# Fitting a minibinder to the helix of a bZIP protein

A lone asparagine interrupts the leucines, valines and isoleucine that line one helical face of the target, a BZIP domain-containing protein. Its polar amide offers hydrogen bonds within an otherwise greasy stripe, with basic residues toward one end and tyrosines toward the other.

Target sequence: MNKRQRRKHRLELKVRQLESEIFVLSRENMDLYDKVMEYKTELNSLRQAQERHEAECSQNVQATNAEFSKIRYEMKRLKKPFWKR

Starting minibinder, 92 residues: SLDDFLVDALDQVLSPLNPSRVRGRRLVREARANGESDDVVTAIEFATTTRALNGTRAILALLLRKLASDDPDDEEHNAEIAREIRAVLAAQ

Predicted structure:
């Protein structure tokens, strides 16, 4: 082979090596993508559960505060002197 | 020459000492040493593998353009390909 043919042959061999490497990397990338999507789905589910929990806690705090306000109001009403009526 | 540059660039991309692969392995090692969770480590592995894949695909496309040329001694075309390869390697 002449010099030009040897250079072309070397580059063609590198093409085959790159194609093989792309195949390996593509398989690894697909496996990692599946794992990332699994973690993303799990994190989204946990976030939604946390949001529901926080909403429930906030509702319970509101209900507790409303009950304290009723009790405090009733205590003030019962402690009022009769002449202030 | 461009041919020598192309061989060196291809050897760098195919090497286990590829800078992007070395950085990826270091980042994973550091994340594990810092006690990062599996989801963080996996995200790092995905990001570095994606970067390596994109770089390798870009080099392959450029090499195929070089091999498809009817004039392998077209200095302007060869210089353009070399410049694009340098840009891909710099992004690694």
């Amino acid at each position: 082979m002449n010099k030009r043919q040897r250079r072309k042959h070397r580059l063609e061999l590198k093409v085959r090596q790159l194609e093989s490497e792309i195949f390996v990397l593509s398989r690894e990338n697909m496996d990692l993508y599946d794992k990332v999507m699994e973690y993303k789905t799990e994190l989204n589910s946990l976030r939604q559960a946390q949001e529901r929990h926080e909403a429930e806690c906030s509702q319970n705090v509101q209900a507790t505060n409303a009950e304290f306000s009723k009790i405090r109001y009733e205590m003030k009403r019962l402690k009022k002197p009769f002449w202030k009526r | 020459s461009l041919d020598d540059f192309l061989v060196d660039a291809l050897d760098q991309v195919l090497s286990p000492l590829n800078p992007s692969r070395v950085r990826g392995r270091r980042l994973v090692r550091e994340a594990r040493a810092n006690g990062e969770s599996d989801d963080v480590v996996t995200a790092i592995e995905f990001a570095t593998t994606t970067r390596a894949l994109n770089g390798t695909r870009a080099i392959l496309a450029l090499l195929l353009r070089k091999l498809a040329s009817d004039d392998p001694d077209d200095e302007e075309h060869n210089a353009e390909i070399a410049r694009e390869i340098r840009a891909v390697l710099a992004a690694q």

The binder's third helix follows the stripe and meets the asparagine, target N29, while its first helix lies beside the target's basic end. All structures and binding outcomes here come from computed models, with nothing measured. Each round mutates the parent sequence, meaning the best binder so far.

## Round 1: L63→S

Binder L63, in helix 3, rests against target L11, K14 and V15. Under L63→S, predicted affinity holds steady, and the parent sequence stays. Serine only grazes target L11 and V15, while the salt bridge to target R7 passes from binder D3 to D4. The leucine's bulk appears dispensable.

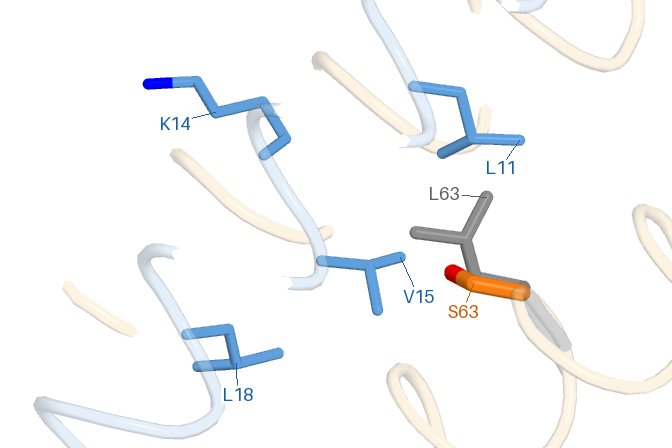
L63→S beside target L11, K14, V15 and L18, with the old side chain gray, the new one orange and target residues blue. Throughout, dashed lines are the polar contacts of just the one model drawn; the description keeps to bonds found in a majority of the models.

## Round 2: K66→S

Binder K66, late in helix 3, just brushes target L11. If it becomes serine, the complex is expected to form as readily as before. A new hydrogen bond to target R7 may be offset by packing lost elsewhere. The mutation is not kept.

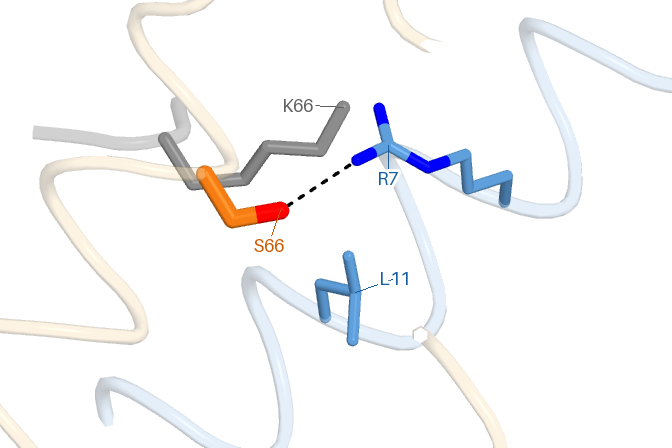
K66→S with target R7 and L11.

## Round 3: L53→F and R57→L

In the middle of helix 3, binder L53 lies against target I22, L25 and N29, and binder R57 also meets I22. What this pair does is reduce predicted binding, so it is dropped. The model finds no reliable placement for the binder, and neither mutation can be blamed individually.

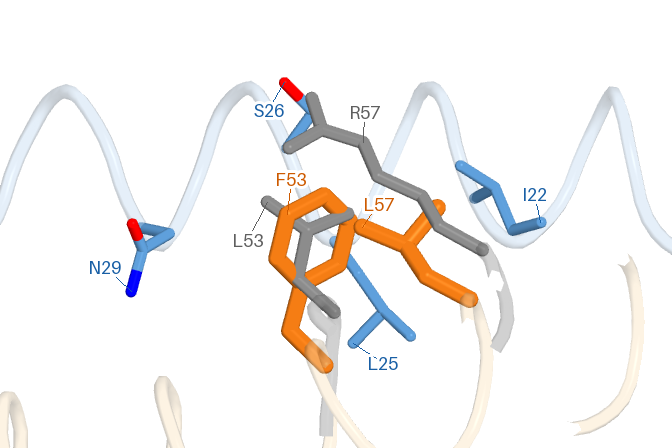
L53→F and R57→L with target I22, L25, S26 and N29.

## Round 4: E45→F and T50→F

Earlier in helix 3, binder E45 touches target L32, and binder T50 hydrogen-bonds to target N29. The affinity prediction for two phenylalanines here is a decline from the parent sequence, which stands. The binding geometry is uncertain. Phenylalanine cannot replace threonine's hydrogen bond, a plausible cost, though either mutation could be responsible.

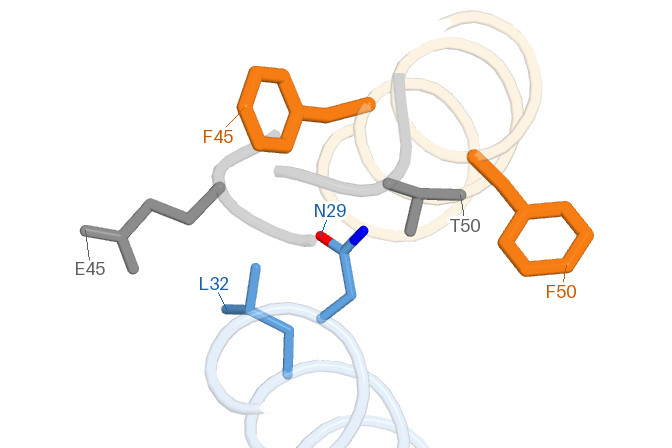
E45→F and T50→F with target N29 and L32.

## Round 5: L53→W

Tryptophan replaces the binder leucine that contacts target I22, L25 and N29. Under L53→W, modelled affinity goes down, and leucine stays. No dependable pose emerges, but the double ring may be too large for the space between the helices.

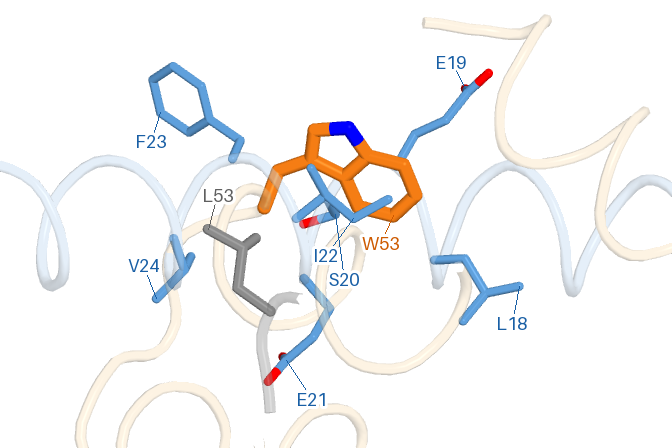
L53→W, laid onto the parent's pose, with target residues L18 through V24.

## Round 6: L60→F

Binder L60, in helix 3, nestles among target V15, L18 and I22. If it becomes phenylalanine, the complex is predicted to form less readily, so the parent sequence is retained. The variant's contacts are unresolved; a rigid ring perhaps fits these aliphatic neighbours less well than leucine does.

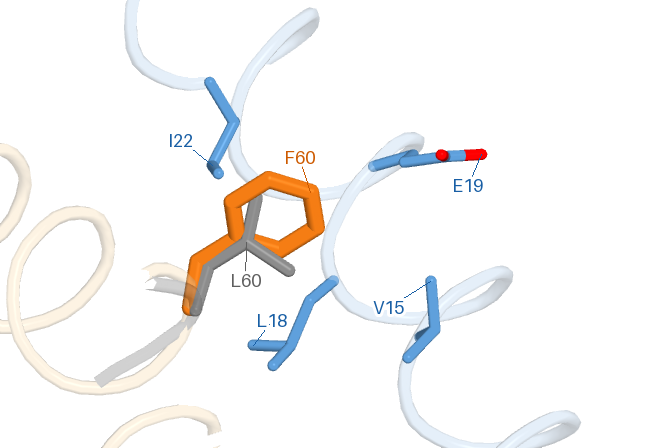
L60→F with target V15, L18, E19 and I22.

## Round 7: L53→I

Binder L53, against target I22, L25 and N29, now becomes its isomer. The effect is to weaken predicted binding, and the mutation is set aside. There is no trustworthy pose to inspect. Isoleucine has the same size but branches nearer the backbone, suggesting that shape matters here as well as hydrophobicity.

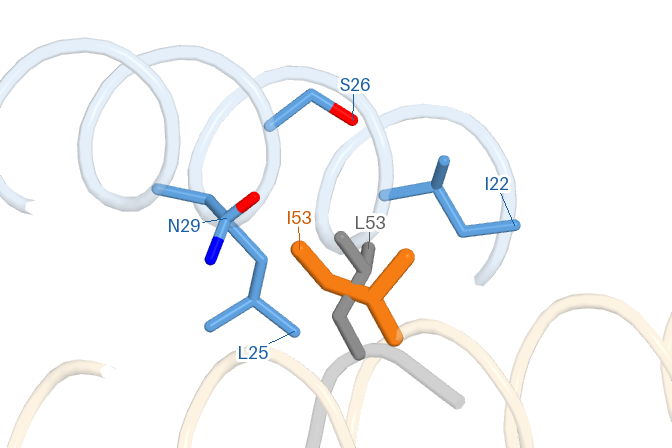
L53→I with target I22, L25, S26 and N29.

## Round 8: D3→E and L53→F

Binder D3, in helix 1, forms a salt bridge with target R7, while binder L53 sits on the stripe around target L25. For this pair, computed affinity falls below that of the parent sequence, which stays. The binder cannot be placed with confidence. Glutamate preserves the charge, making phenylalanine the likelier cause, but this round does not separate them.

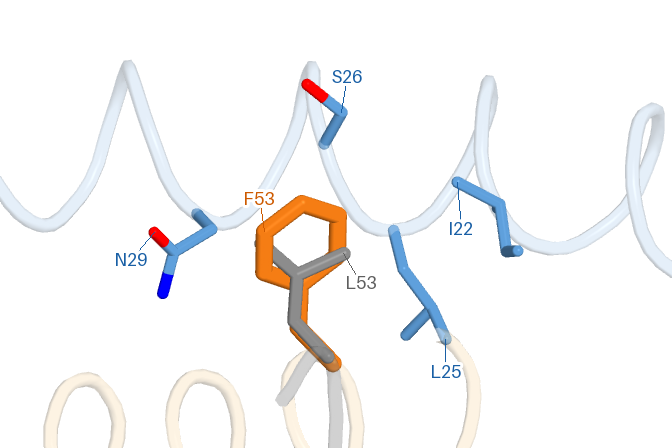
L53→F, one of the paired mutations, with target I22, L25, S26 and N29.

## Round 9: T56→A

Binder T56, in helix 3, faces target I22. Under T56→A, predicted affinity goes up, and the variant becomes the parent sequence.

Alanine still touches target I22, and its neighbours readjust: binder L53 trades target I22 for S26, and binder L60 trades target V15 for E19. Alanine favors helices more than threonine does, and its small methyl group may let the two chains settle together more comfortably.

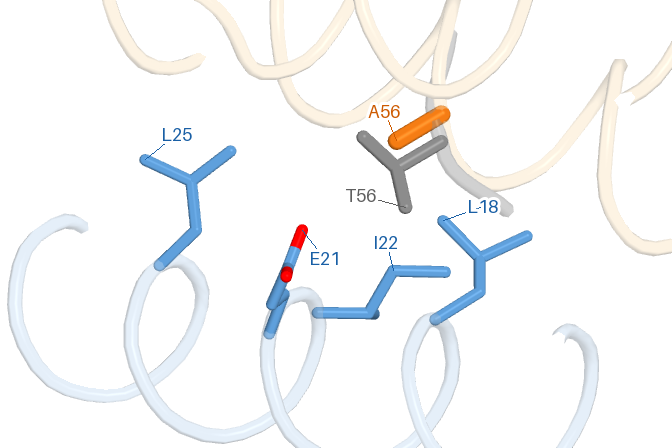
T56→A with target L18, E21, I22 and L25.

## Round 10: L10→D

Binder L10, in helix 1, leans on target K14 and L18. If it becomes aspartate, the complex is expected to form more readily, and the mutation is carried forward.

Aspartate makes no lasting target contact. The binder shifts, bringing its L2 against target R7 and its R21 and A52 against target L25. Negative charge may suit the target's basic end, but the local contacts do not explain the gain.

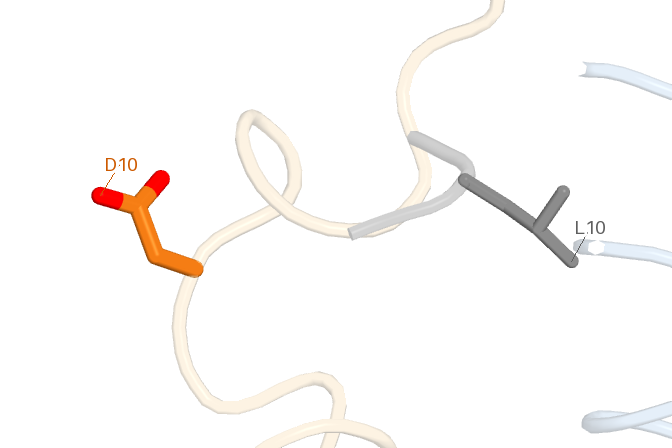
L10→D, with the old binder laid onto the new pose and no target residue near enough to draw.

## Round 11: D10→I

Binder D10, which has no steady partner on the target, becomes isoleucine. What this does, basically, is leave predicted binding as it was, so aspartate remains. In a shifted pose, isoleucine reaches target K14, V15 and L18, but binder R21 loses target L25 and a salt bridge to target E28. Gains and losses may cancel.

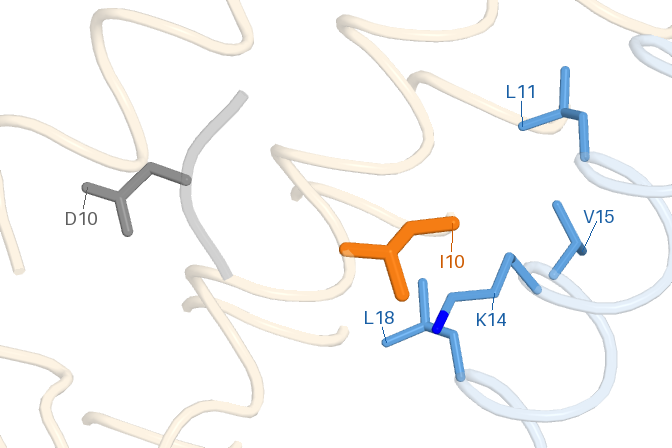
D10→I with target L11, K14, V15 and L18, the old binder laid onto the new pose.

## Round 12: L53→F

Binder L53 now contacts target I22 and L25. The affinity prediction for phenylalanine alone is a steep decline from the parent sequence, which is kept. No convincing pose results. With tryptophan and isoleucine also disfavored, this position seems to need leucine's particular shape.

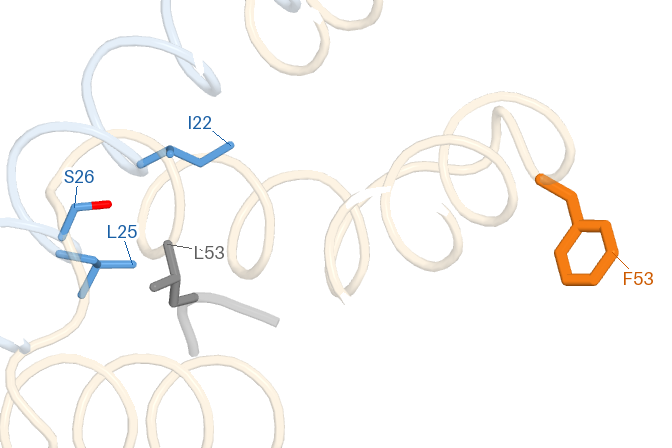
L53→F, laid onto the parent's pose, with target I22, L25 and S26.

## Round 13: D70→L

Binder D70, in the loop after helix 3, forms a salt bridge with target R7. Under D70→L, computed affinity drops sharply, and the mutation is discarded. The model gives no reliable arrangement. Leucine cannot pair with arginine's charge, and it may also disturb the loop.

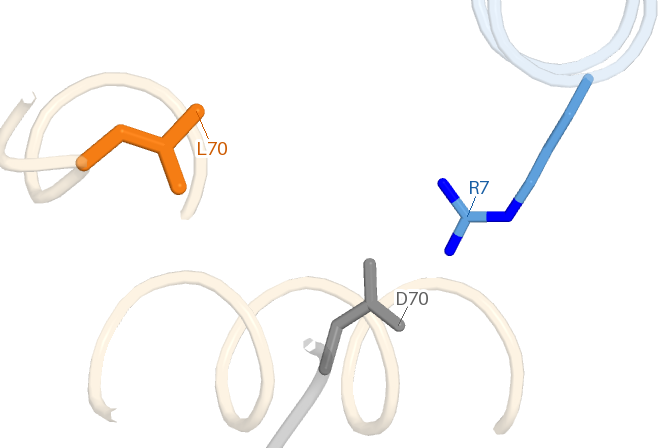
D70→L, laid onto the parent's pose, with target R7.

## Round 14: L6→F and D38→G

Binder L6, in helix 1, contacts target R10 and L11; binder D38, in helix 3, skims target Y39. With both mutated, the complex is predicted to form about as readily, and neither change is kept. The pose shifts, and phenylalanine finds no steady partner. New packing on target V15 and E19 may compensate for lost salt bridges to target R4 and R7.

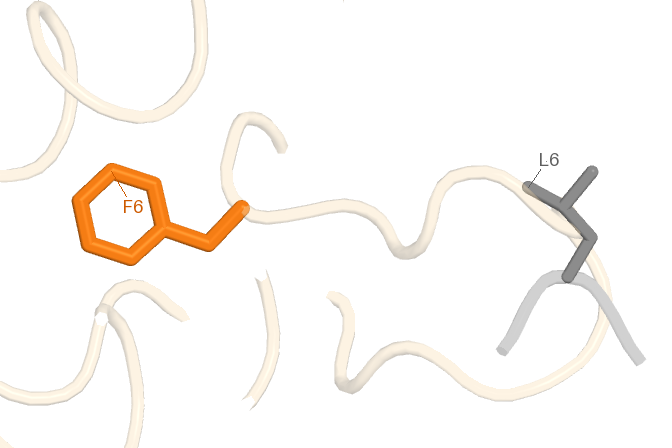
L6→F, with the old binder laid onto the new pose and no target residue close enough to show.

## Round 15: D10→I and L63→S

Binder D10 lacks a stable target contact, and binder L63 rests on target L11. What the two mutations do together is boost predicted binding, giving a new parent sequence.

The pose shifts, with isoleucine covering target K14, V15 and L18 and serine only brushing target L11 and V15. Isoleucine alone makes little difference in round 11, so serine helps in this setting, although it is neutral in the starting binder. Both positions face the same patch, and shrinking one side chain may give the other room to fit.

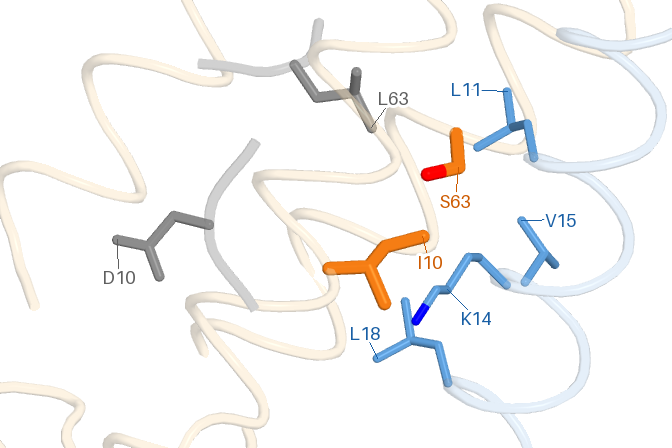
D10→I and L63→S with target L11, K14, V15 and L18, the old binder laid onto the new pose.

## Round 16: A56→I and L60→V

Binder A56 touches target I22, and binder L60 spans target L18, E19 and I22. For this pair, predicted affinity falls far below that of the parent sequence, which stands.

Both new side chains meet target L18 and I22, but valine misses target E19, binder R57 loses target I22, and binder T49 loses target E28. Added bulk at 56, shorter reach at 60, or two β-branched residues in the helix could each contribute.

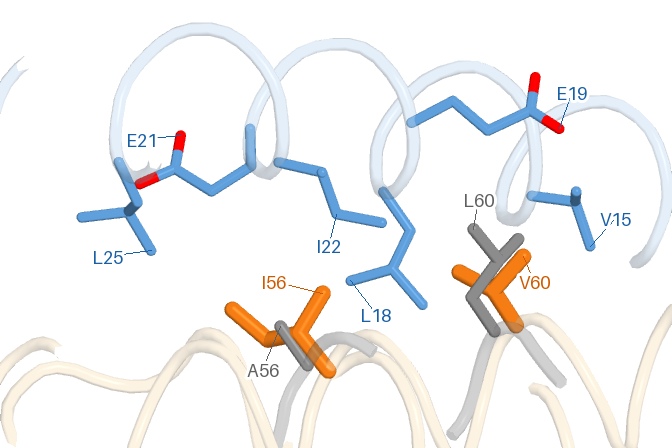
A56→I and L60→V with target V15, L18, E19, E21, I22 and L25.

## Round 17: D39→A

Binder D39, early in helix 3, lies against target Y39. Under D39→A, modelled affinity holds steady, and the parent sequence is unchanged. Alanine keeps the tyrosine contact, although binder T42 loses target K35. The carboxylate therefore seems unnecessary.

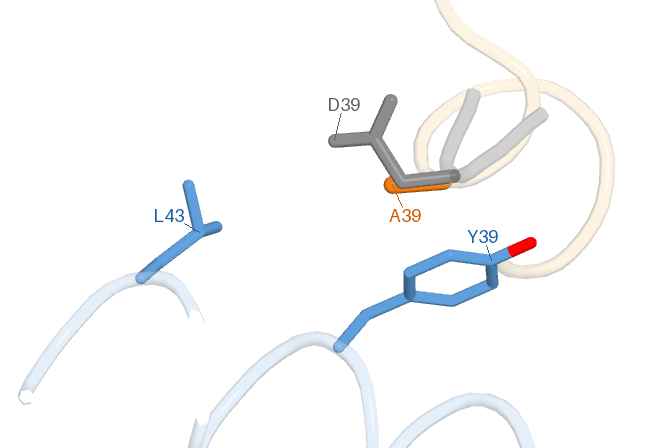
D39→A with target Y39 and L43.

## The design with L10→I, T56→A and L63→S

The best design overall is the round 15 variant, which is predicted to bind far better than the starting sequence and has a confidently modelled interface.

Final sequence: SLDDFLVDAIDQVLSPLNPSRVRGRRLVREARANGESDDVVTAIEFATTTRALNGARAILALSLRKLASDDPDDEEHNAEIAREIRAVLAAQ

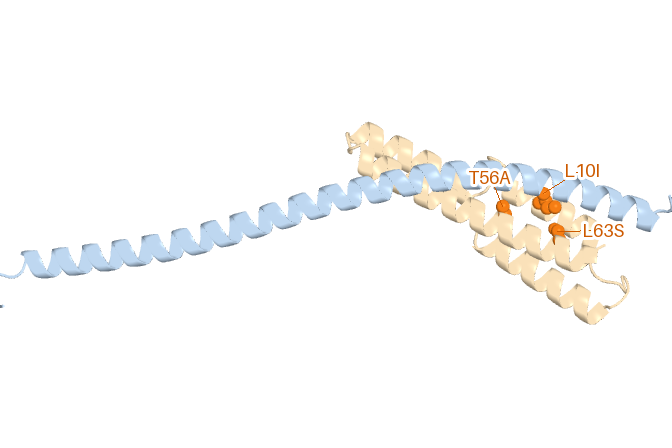
The final complex, with the target pale blue, the binder pale orange and the changed side chains I10, A56 and S63 as orange spheres.

The predictions favor closely fitted aliphatic side chains along the target's stripe: leucine at binder positions 53 and 60, with a small alanine at 56 opposite target I22. They disfavor aromatic rings at 53 or 60, isoleucine at 53, and the pairing of I56 with V60. Near target V15, they prefer binder I10 when a small S63 accompanies it.

Around target N29, the favored design keeps the hydrogen bond from binder T50 and the packing of binder F46, though neither is tested alone; phenylalanines at both 45 and 50 lower predicted affinity. Binder positions 39 and 66 appear more tolerant. At the target's basic end, the models favor acidic partners, with binder D4, D11 and D73 pairing with target R10, K14 and R4, respectively, and they argue against replacing the binder's loop aspartate D70 with leucine.